# Reshaping a minibinder against a Mailhella glutaredoxin family protein

The surface this binder covers combines β-strands, helices and neighboring loops of its target, a glutaredoxin family protein from Mailhella. The strands offer mostly nonpolar side chains, and the helices add aromatic rings, leucine and several small residues. The binder is a helical miniprotein of 68 residues.

Target sequence: MDATTDMPASGIPQGREQEYRDGISPCDCGIPVMYTLHTCRHCVHLKKFLEDNGVVHTLVYVDDFADPARRSLMDALRGFNPRGSFPTLVLPNGKFVVGFRESIIRELLHIES

Starting binder sequence: QSELDRMLEELKKRAGNVTMKEALEAFKRIERRARELGISREEVFRLFRRHFSRAFSYAIIALVKAEQ

Backbone model:
């Protein structure tokens, strides 16, 4: 099975549904998590967008860590976004968005235009 | 374990106000307490996944494993 051809720029990692049947459900509740870098212009714009719209979120600044921790964080990011690019916003329901895609994010978070 | 669940709930309340480094340090305190109580790391990871989203959990677990 070639899972890399089925990963869109936004969406749900579809191979995760079985984990809910194993007796320990991942929590899809909570707040959005943004994989980010301090030096990334699009990341700064996304962060400001979330703040301006009152969206509580958690930031994972990958550049706060050195290897091997940084490499491990990149591997975790690639579990959602195989390209490992920034920003990547992961929503509570497991959907993710690559880059600052304002219209998509507004729709997914139910933010008025 | 009720004590660990309380510590995890306290971390959950702070998740939107902390950096990942701060969250990692809080997790390390929880794991240290778990060891004192005889609770395995795998059980701590399982409890953690119950309280937090996949993205948050995977990030913390990745960082903890990298420090091994």
């Amino acid at each position: 099975m070639d899972a890399t051809t089925d990963m869109p720029a936004s969406g749900i990692p579809q191979g995760r549904e079985q984990e809910y049947r194993d007796g320990i459900s991942p929590c899809d509740c909570g707040i959005p998590v943004m994989y980010t870098l301090h030096t990334c212009r699009h990341c700064v714009h996304l962060k400001k967008f979330l703040e301006d719209n009152g969206v509580v979120h958690t930031l994972v600044y990958v550049d706060d860590f050195a290897d091997p921790a940084r490499r491990s964080l990149m591997d975790a990011l690639r579990g959602f976004n195989p390209r490992g690019s920034f920003p990547t916003l992961v929503l509570p329901n497991g959907k993710f968005v690559v880059g600052f895609r304002e219209s998509i994010i507004r729709e997914l978070l139910h933010i008025e235009s | 374990q009720s004590e660990l669940d309380r510590m995890l709930e306290e971390l959950k309340k702070r998740a939107g106000n902390v950096t990942m480094k701060e969250a990692l340090e809080a997790f390390k305190r929880i794991e240290r307490r778990a060891r004192e109580l005889g609770i395995s790391r795998e059980e701590v990871f399982r409890l953690f996944r119950r309280h937090f989203s996949r993205a948050f959990s995977y990030a913390i677990i990745a960082l903890v494993k990298a420090e091994q």

All structures and binding outcomes described here are computed, and none is measured. Each mutant carries one swap and is compared with the working design, the best sequence found up to that point.

## Helix 4 and the loop leading into it

The first mutant changes F to W at position 52 of the binder, and it underperforms the starting design in silico. F52 sits in the loop before helix 4 and only grazes target C27. With tryptophan there, the complex can no longer be modelled with confidence. The larger double ring may be hard to accommodate in this loop, although so faint an original contact offers little evidence about the cause.

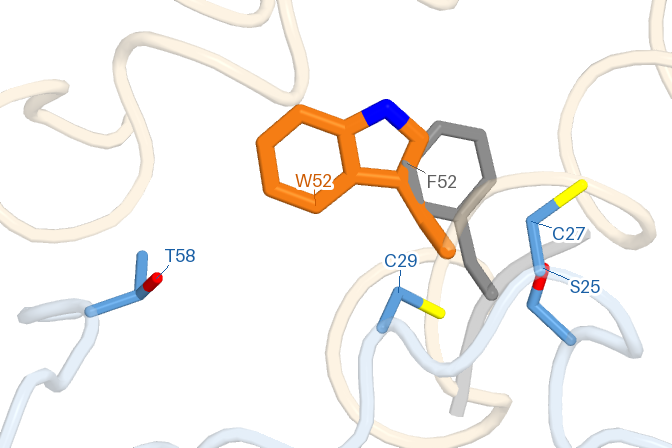
The F to W swap at binder position 52 near target S25, C27, C29 and T58, with the old side chain in gray, the new one in orange and target residues in blue. Here and below, any dashes link polar atoms that lie close in one sampled model; the text counts only contacts that most of the models share.

Swapping A to M at position 66 gives a mutant that underperforms by a wide margin in silico. Binder A66, near the end of helix 4, rests against A69 in a target helix, and the mutant has no reliable predicted placement. Two alanines in contact let their backbones approach closely, so there is probably too little room for a long methionine.

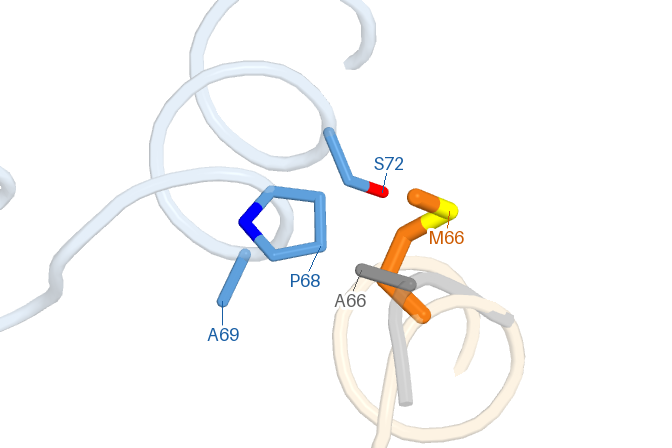
The A to M swap at binder position 66, shown with target P68, A69 and S72.

With A to V at position 55, the mutant underperforms in silico. The methyl group of binder A55, in helix 4, nestles among target V33 and V90 from the strands and F80 from a helix. Valine keeps the nonpolar character, yet the binding arrangement becomes uncertain. The likely problem is size, since valine branches right next to the backbone, where this hollow seems already full. Valine also suits helices less well than alanine does.

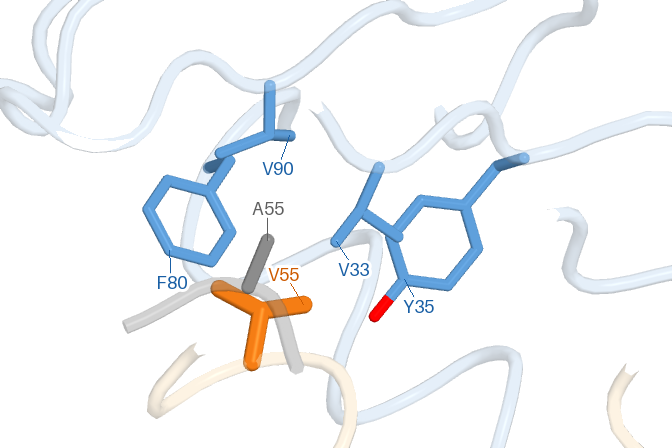
The A to V swap at binder position 55 among target V33, Y35, F80 and V90.

A change of Y to N at position 58 performs about as well as the working design in silico. The ring of binder Y58, also in helix 4, lies against target F80, whereas the shorter, polar asparagine just brushes A76 and F80. Giving up this aromatic contact has no clear cost, which suggests that it contributes little. The swap is not kept, and the starting sequence remains the working design.

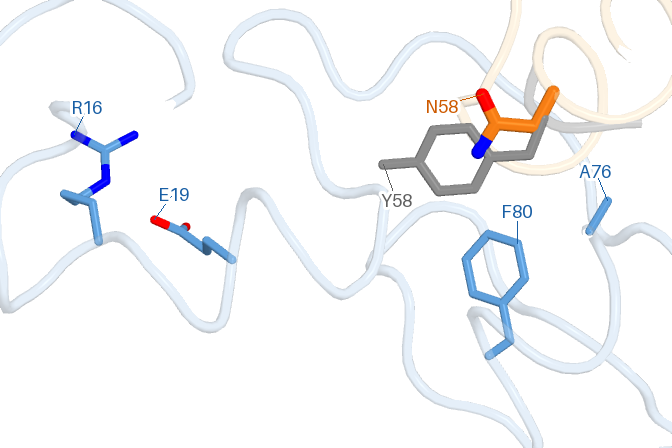
The Y to N swap at binder position 58, with target R16, E19, A76 and F80.

## The loops beside the target's strands

The mutant with G to Q at position 16 comes out roughly level in silico. Binder G16, in the loop after helix 1, skims target I31, V56, H57 and T58. Glutamine makes fuller contact with I31 and V56. Its binder neighbor N17 also settles against V56 and forms hydrogen bonds to the backbone of H57, including a link between the two main chains. These additions bring no net gain, perhaps because the loop gives up the conformational freedom of glycine, and the swap is left behind.

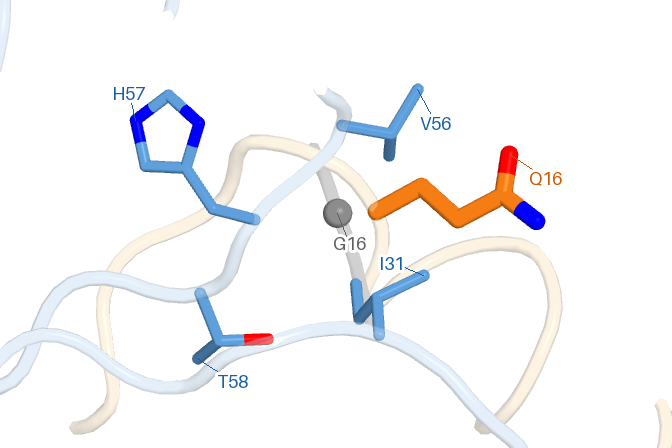
The G to Q swap at binder position 16 beside target I31, V56, H57 and T58.

Changing S to Y at position 53 yields a mutant that underperforms in silico. Binder S53, in the loop before helix 4, has only glancing contact with target C27, C29 and V33. Tyrosine reaches across G30, I31, V33 and P92 and forms a hydrogen bond to the backbone of I31. The contacts alone do not explain the result. One possibility is that fitting the ring strains the loop or displaces water from polar backbone groups, so that a larger contact area is a poor bargain.

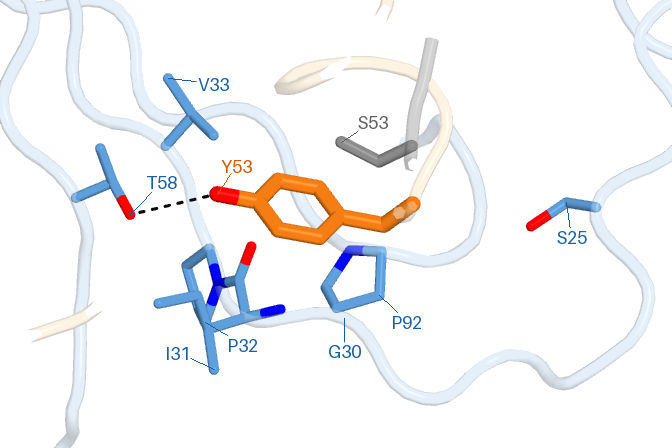
The S to Y swap at binder position 53, with target residues including G30, I31, V33 and P92.

## The faces of helices 2, 3 and 4

An L to R swap at position 63 underperforms severely in silico. Binder L63 projects from helix 4 onto target F65 and L73, an oily patch well matched to leucine. With arginine, the prediction finds no dependable way to seat the binder. Burying a charged group here would strip away its water without an obvious partner to compensate, and target R70 nearby could add repulsion.

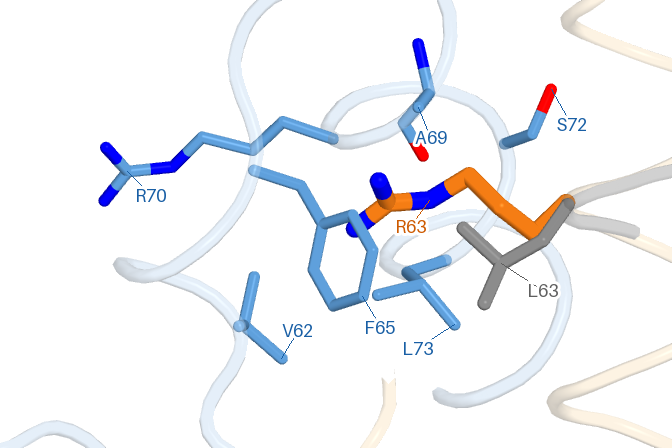
The L to R swap at binder position 63, laid onto the earlier design's pose, with target residues including F65, A69, R70 and L73.

The mutant carrying A to K at position 55 also underperforms heavily in silico. The alanine's fit among target V33, F80 and V90 gives way to a complex whose geometry is in doubt. Lysine is both long and charged, a poor match for a small nonpolar hollow. Taken with the milder loss from valine, this suggests that extra bulk is unwelcome and that length and charge make matters worse.

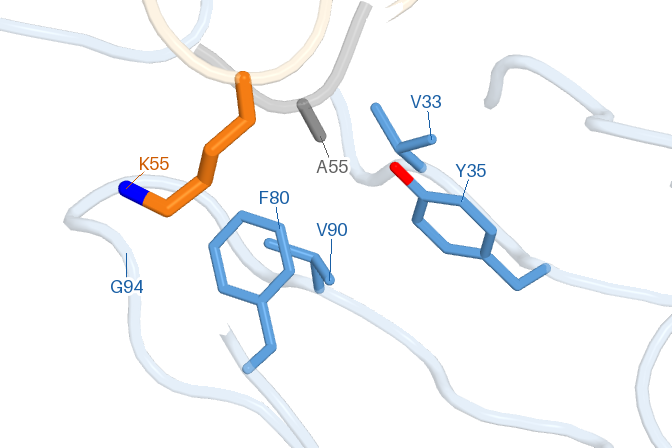
The A to K swap at binder position 55, surrounded by target V33, Y35, F80, V90 and G94.

Swapping R to D at position 49 makes no clear difference in silico. In binder helix 3, R49 lightly touches target S25, and aspartate has a similarly faint contact with G23. Elsewhere, binder A15 gains contact with target I31 but loses its backbone hydrogen bond to T58, while binder Y58 meets target Y20. Tolerance of a full charge reversal suggests an exposed position with no important charged partner. The working design keeps its arginine.

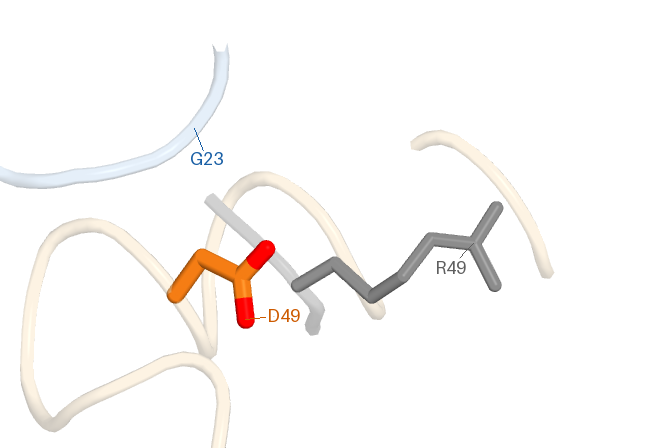
The R to D swap at binder position 49 near target G23.

With M to Y at position 20, the mutant greatly underperforms in silico. Binder M20, in helix 2, leans on V60 in a target strand, and the tyrosine version cannot be placed on the target with confidence. Methionine is slender and flexible enough to follow an uneven nonpolar surface. A rigid ring tipped with a hydroxyl probably cannot occupy the same space.

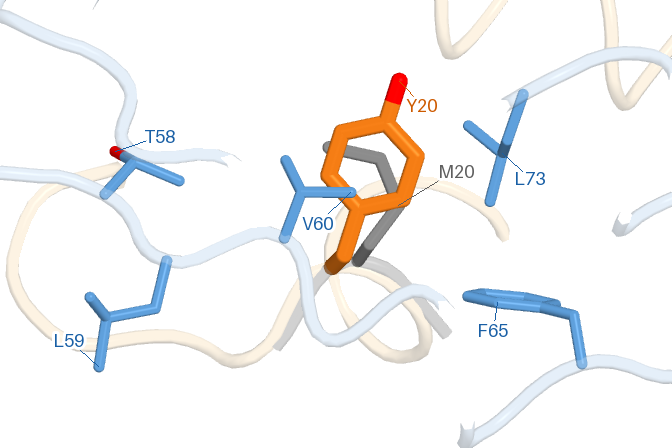
The M to Y swap at binder position 20, with target T58, L59, V60, F65 and L73.

Next door, K to Y at position 21 underperforms in silico. Binder K21 lies along target D64 and F65 and donates a hydrogen bond to the backbone of D64. Tyrosine retains only the F65 contact. Lysine appears to do two jobs here, with its carbon chain covering a nonpolar surface and its amino group meeting a backbone oxygen on an acidic residue. The ring seems able to replace only the first.

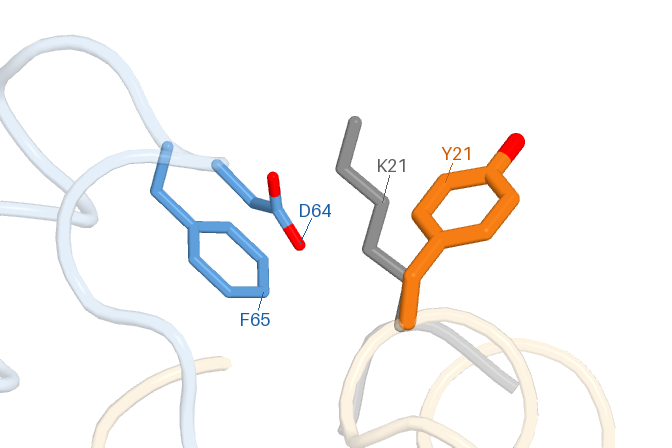
The K to Y swap at binder position 21 beside target D64 and F65.

## The rim of the interface and positions beyond it

The mutant with K to R at position 12 outperforms the working design in silico. Binder K12, in helix 1, makes marginal contact with target C29, and arginine settles against that residue more fully. The swap preserves positive charge while adding reach and a broad, flat end group, which plausibly accounts for the closer fit. Target D28 is nearby, but no salt bridge to it is evident. R12 becomes part of the working design.

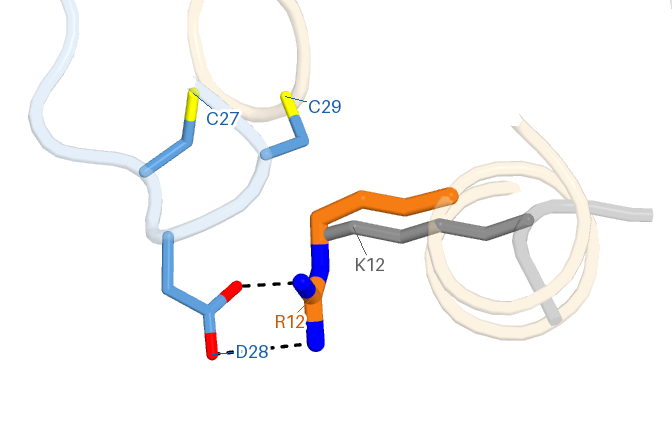
The K to R swap at binder position 12, with target C27, D28 and C29.

On that background, N to S at position 17 outperforms in silico as well. Neither residue holds a consistent contact with the target from this binder loop, so the interface offers no direct explanation. Serine may favor a loop shape that positions helix 2 well, but that is conjecture. The working design now carries R12 and S17.

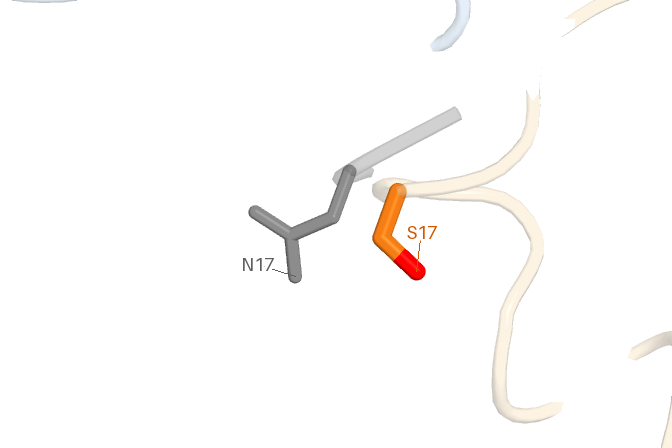
The N to S swap at binder position 17, with no target residue close enough to be drawn.

A swap of E to L at position 31 underperforms in silico. This position in binder helix 2 has no lasting contact with the target before or after, so the cause is not visible at the interface. Glutamate may help the binder's own fold by pairing with nearby basic residues, which leucine cannot do.

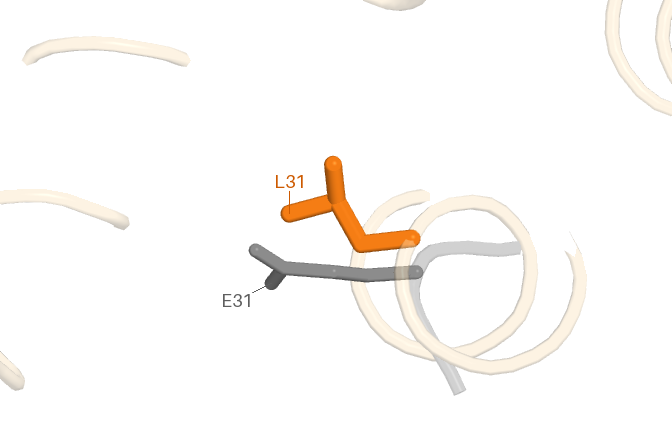
The E to L swap at binder position 31, too far from the target for any of its residues to be drawn.

Changing F to M at position 52 leaves the mutant on a par with the working design in silico. At this stage, neither phenylalanine nor methionine keeps a steady contact with the target. Set beside the earlier tryptophan result, this suggests that the loop accepts a nonpolar side chain of moderate size more readily than a very large one. F52 stays.

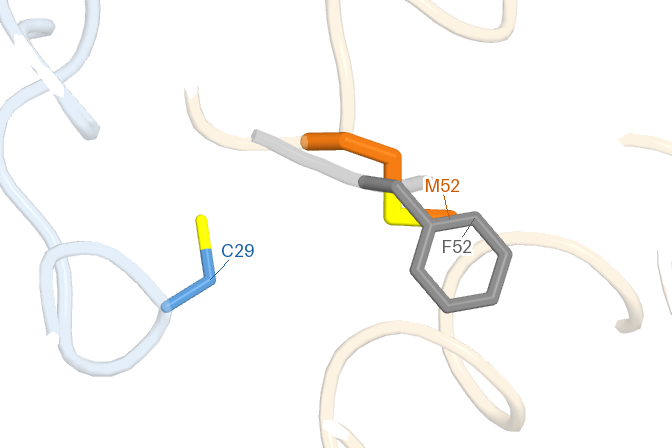
The F to M swap at binder position 52 near target C29.

The R to P swap at position 12 underperforms dramatically in silico. Binder R12 touches target C29 only lightly in the current model, and with proline the whole docking arrangement becomes unreliable. Losing so light a contact seems insufficient to explain this. Proline lacks the backbone NH needed for helical hydrogen bonding, so it probably distorts helix 1 just ahead of binder A15, which is hydrogen bonded to target T58.

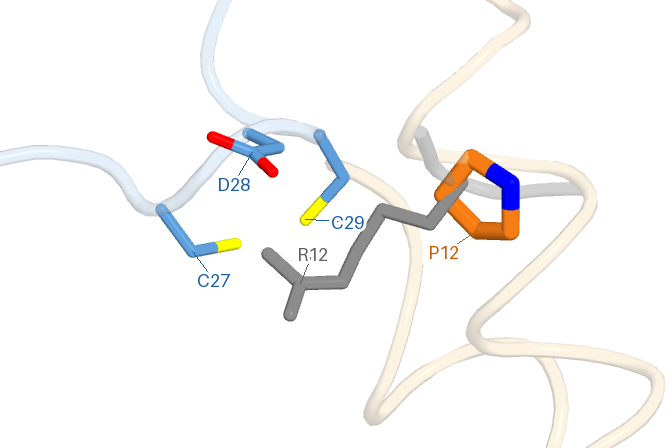
The R to P swap at binder position 12, laid onto the earlier design's pose, with target C27, D28 and C29.

Applied to the design containing R12 and S17, Y to N at position 58 outperforms in silico. As before, the binder's ring contact with target F80 is exchanged for a light touch on A76 and F80. A backbone hydrogen bond between binder A62 and target S72 also disappears, so the contacts do not account for the gain. The same swap was neutral in the starting sequence, which suggests that its value depends on the rest of the binder. N58 is carried forward.

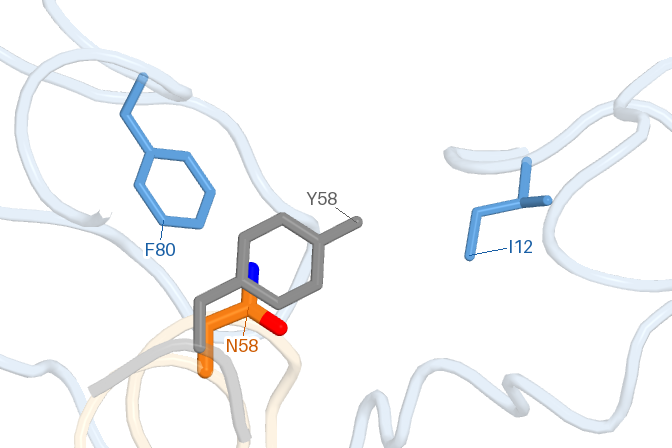
The Y to N swap at binder position 58, shown with target I12 and F80.

## The interface as a whole

The best design combines K to R at position 12, N to S at position 17 and Y to N at position 58. It far outperforms the starting design in silico, and its interface is predicted with confidence.

Final binder sequence: QSELDRMLEELRKRAGSVTMKEALEAFKRIERRARELGISREEVFRLFRRHFSRAFSNAIIALVKAEQ

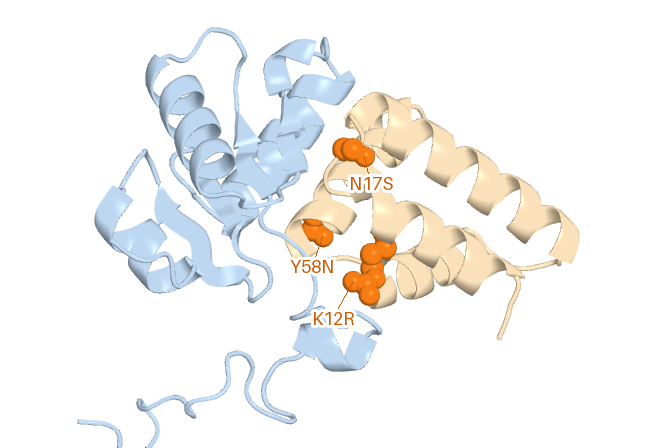
The final complex, with the target in pale blue, the binder in pale orange and the side chains that differ from the start as orange spheres.

In this model, binder helix 4 carries much of the interface. R54 lies against target F80, A55 fits among V33, F80 and V90, and F56 covers T58. Farther along, binder A62 meets target S72, L63 rests on F65 and L73, and A66 faces P68 and A69. From helix 2, binder M20 contacts target V60 and F65, while K21 lies along D64 and F65 and bonds to the D64 backbone. Binder A15 keeps its backbone hydrogen bond to target T58. Positions 15, 54, 56 and 62 are never swapped, so their side chain preferences remain untested.

The predictions favor small side chains at binder positions 55 and 66, a nonpolar leucine at 63, a flexible methionine at 20 and a lysine at 21 that can both cover a surface and donate a hydrogen bond. Around this core they favor arginine at 12, serine at 17, glutamate over leucine at 31 and, with R12 and S17 present, asparagine at 58. They disfavor added bulk where the two proteins already fit closely, charge in the nonpolar patches, proline in helix 1 and larger rings at loop positions 52 and 53, even when a ring brings new contacts.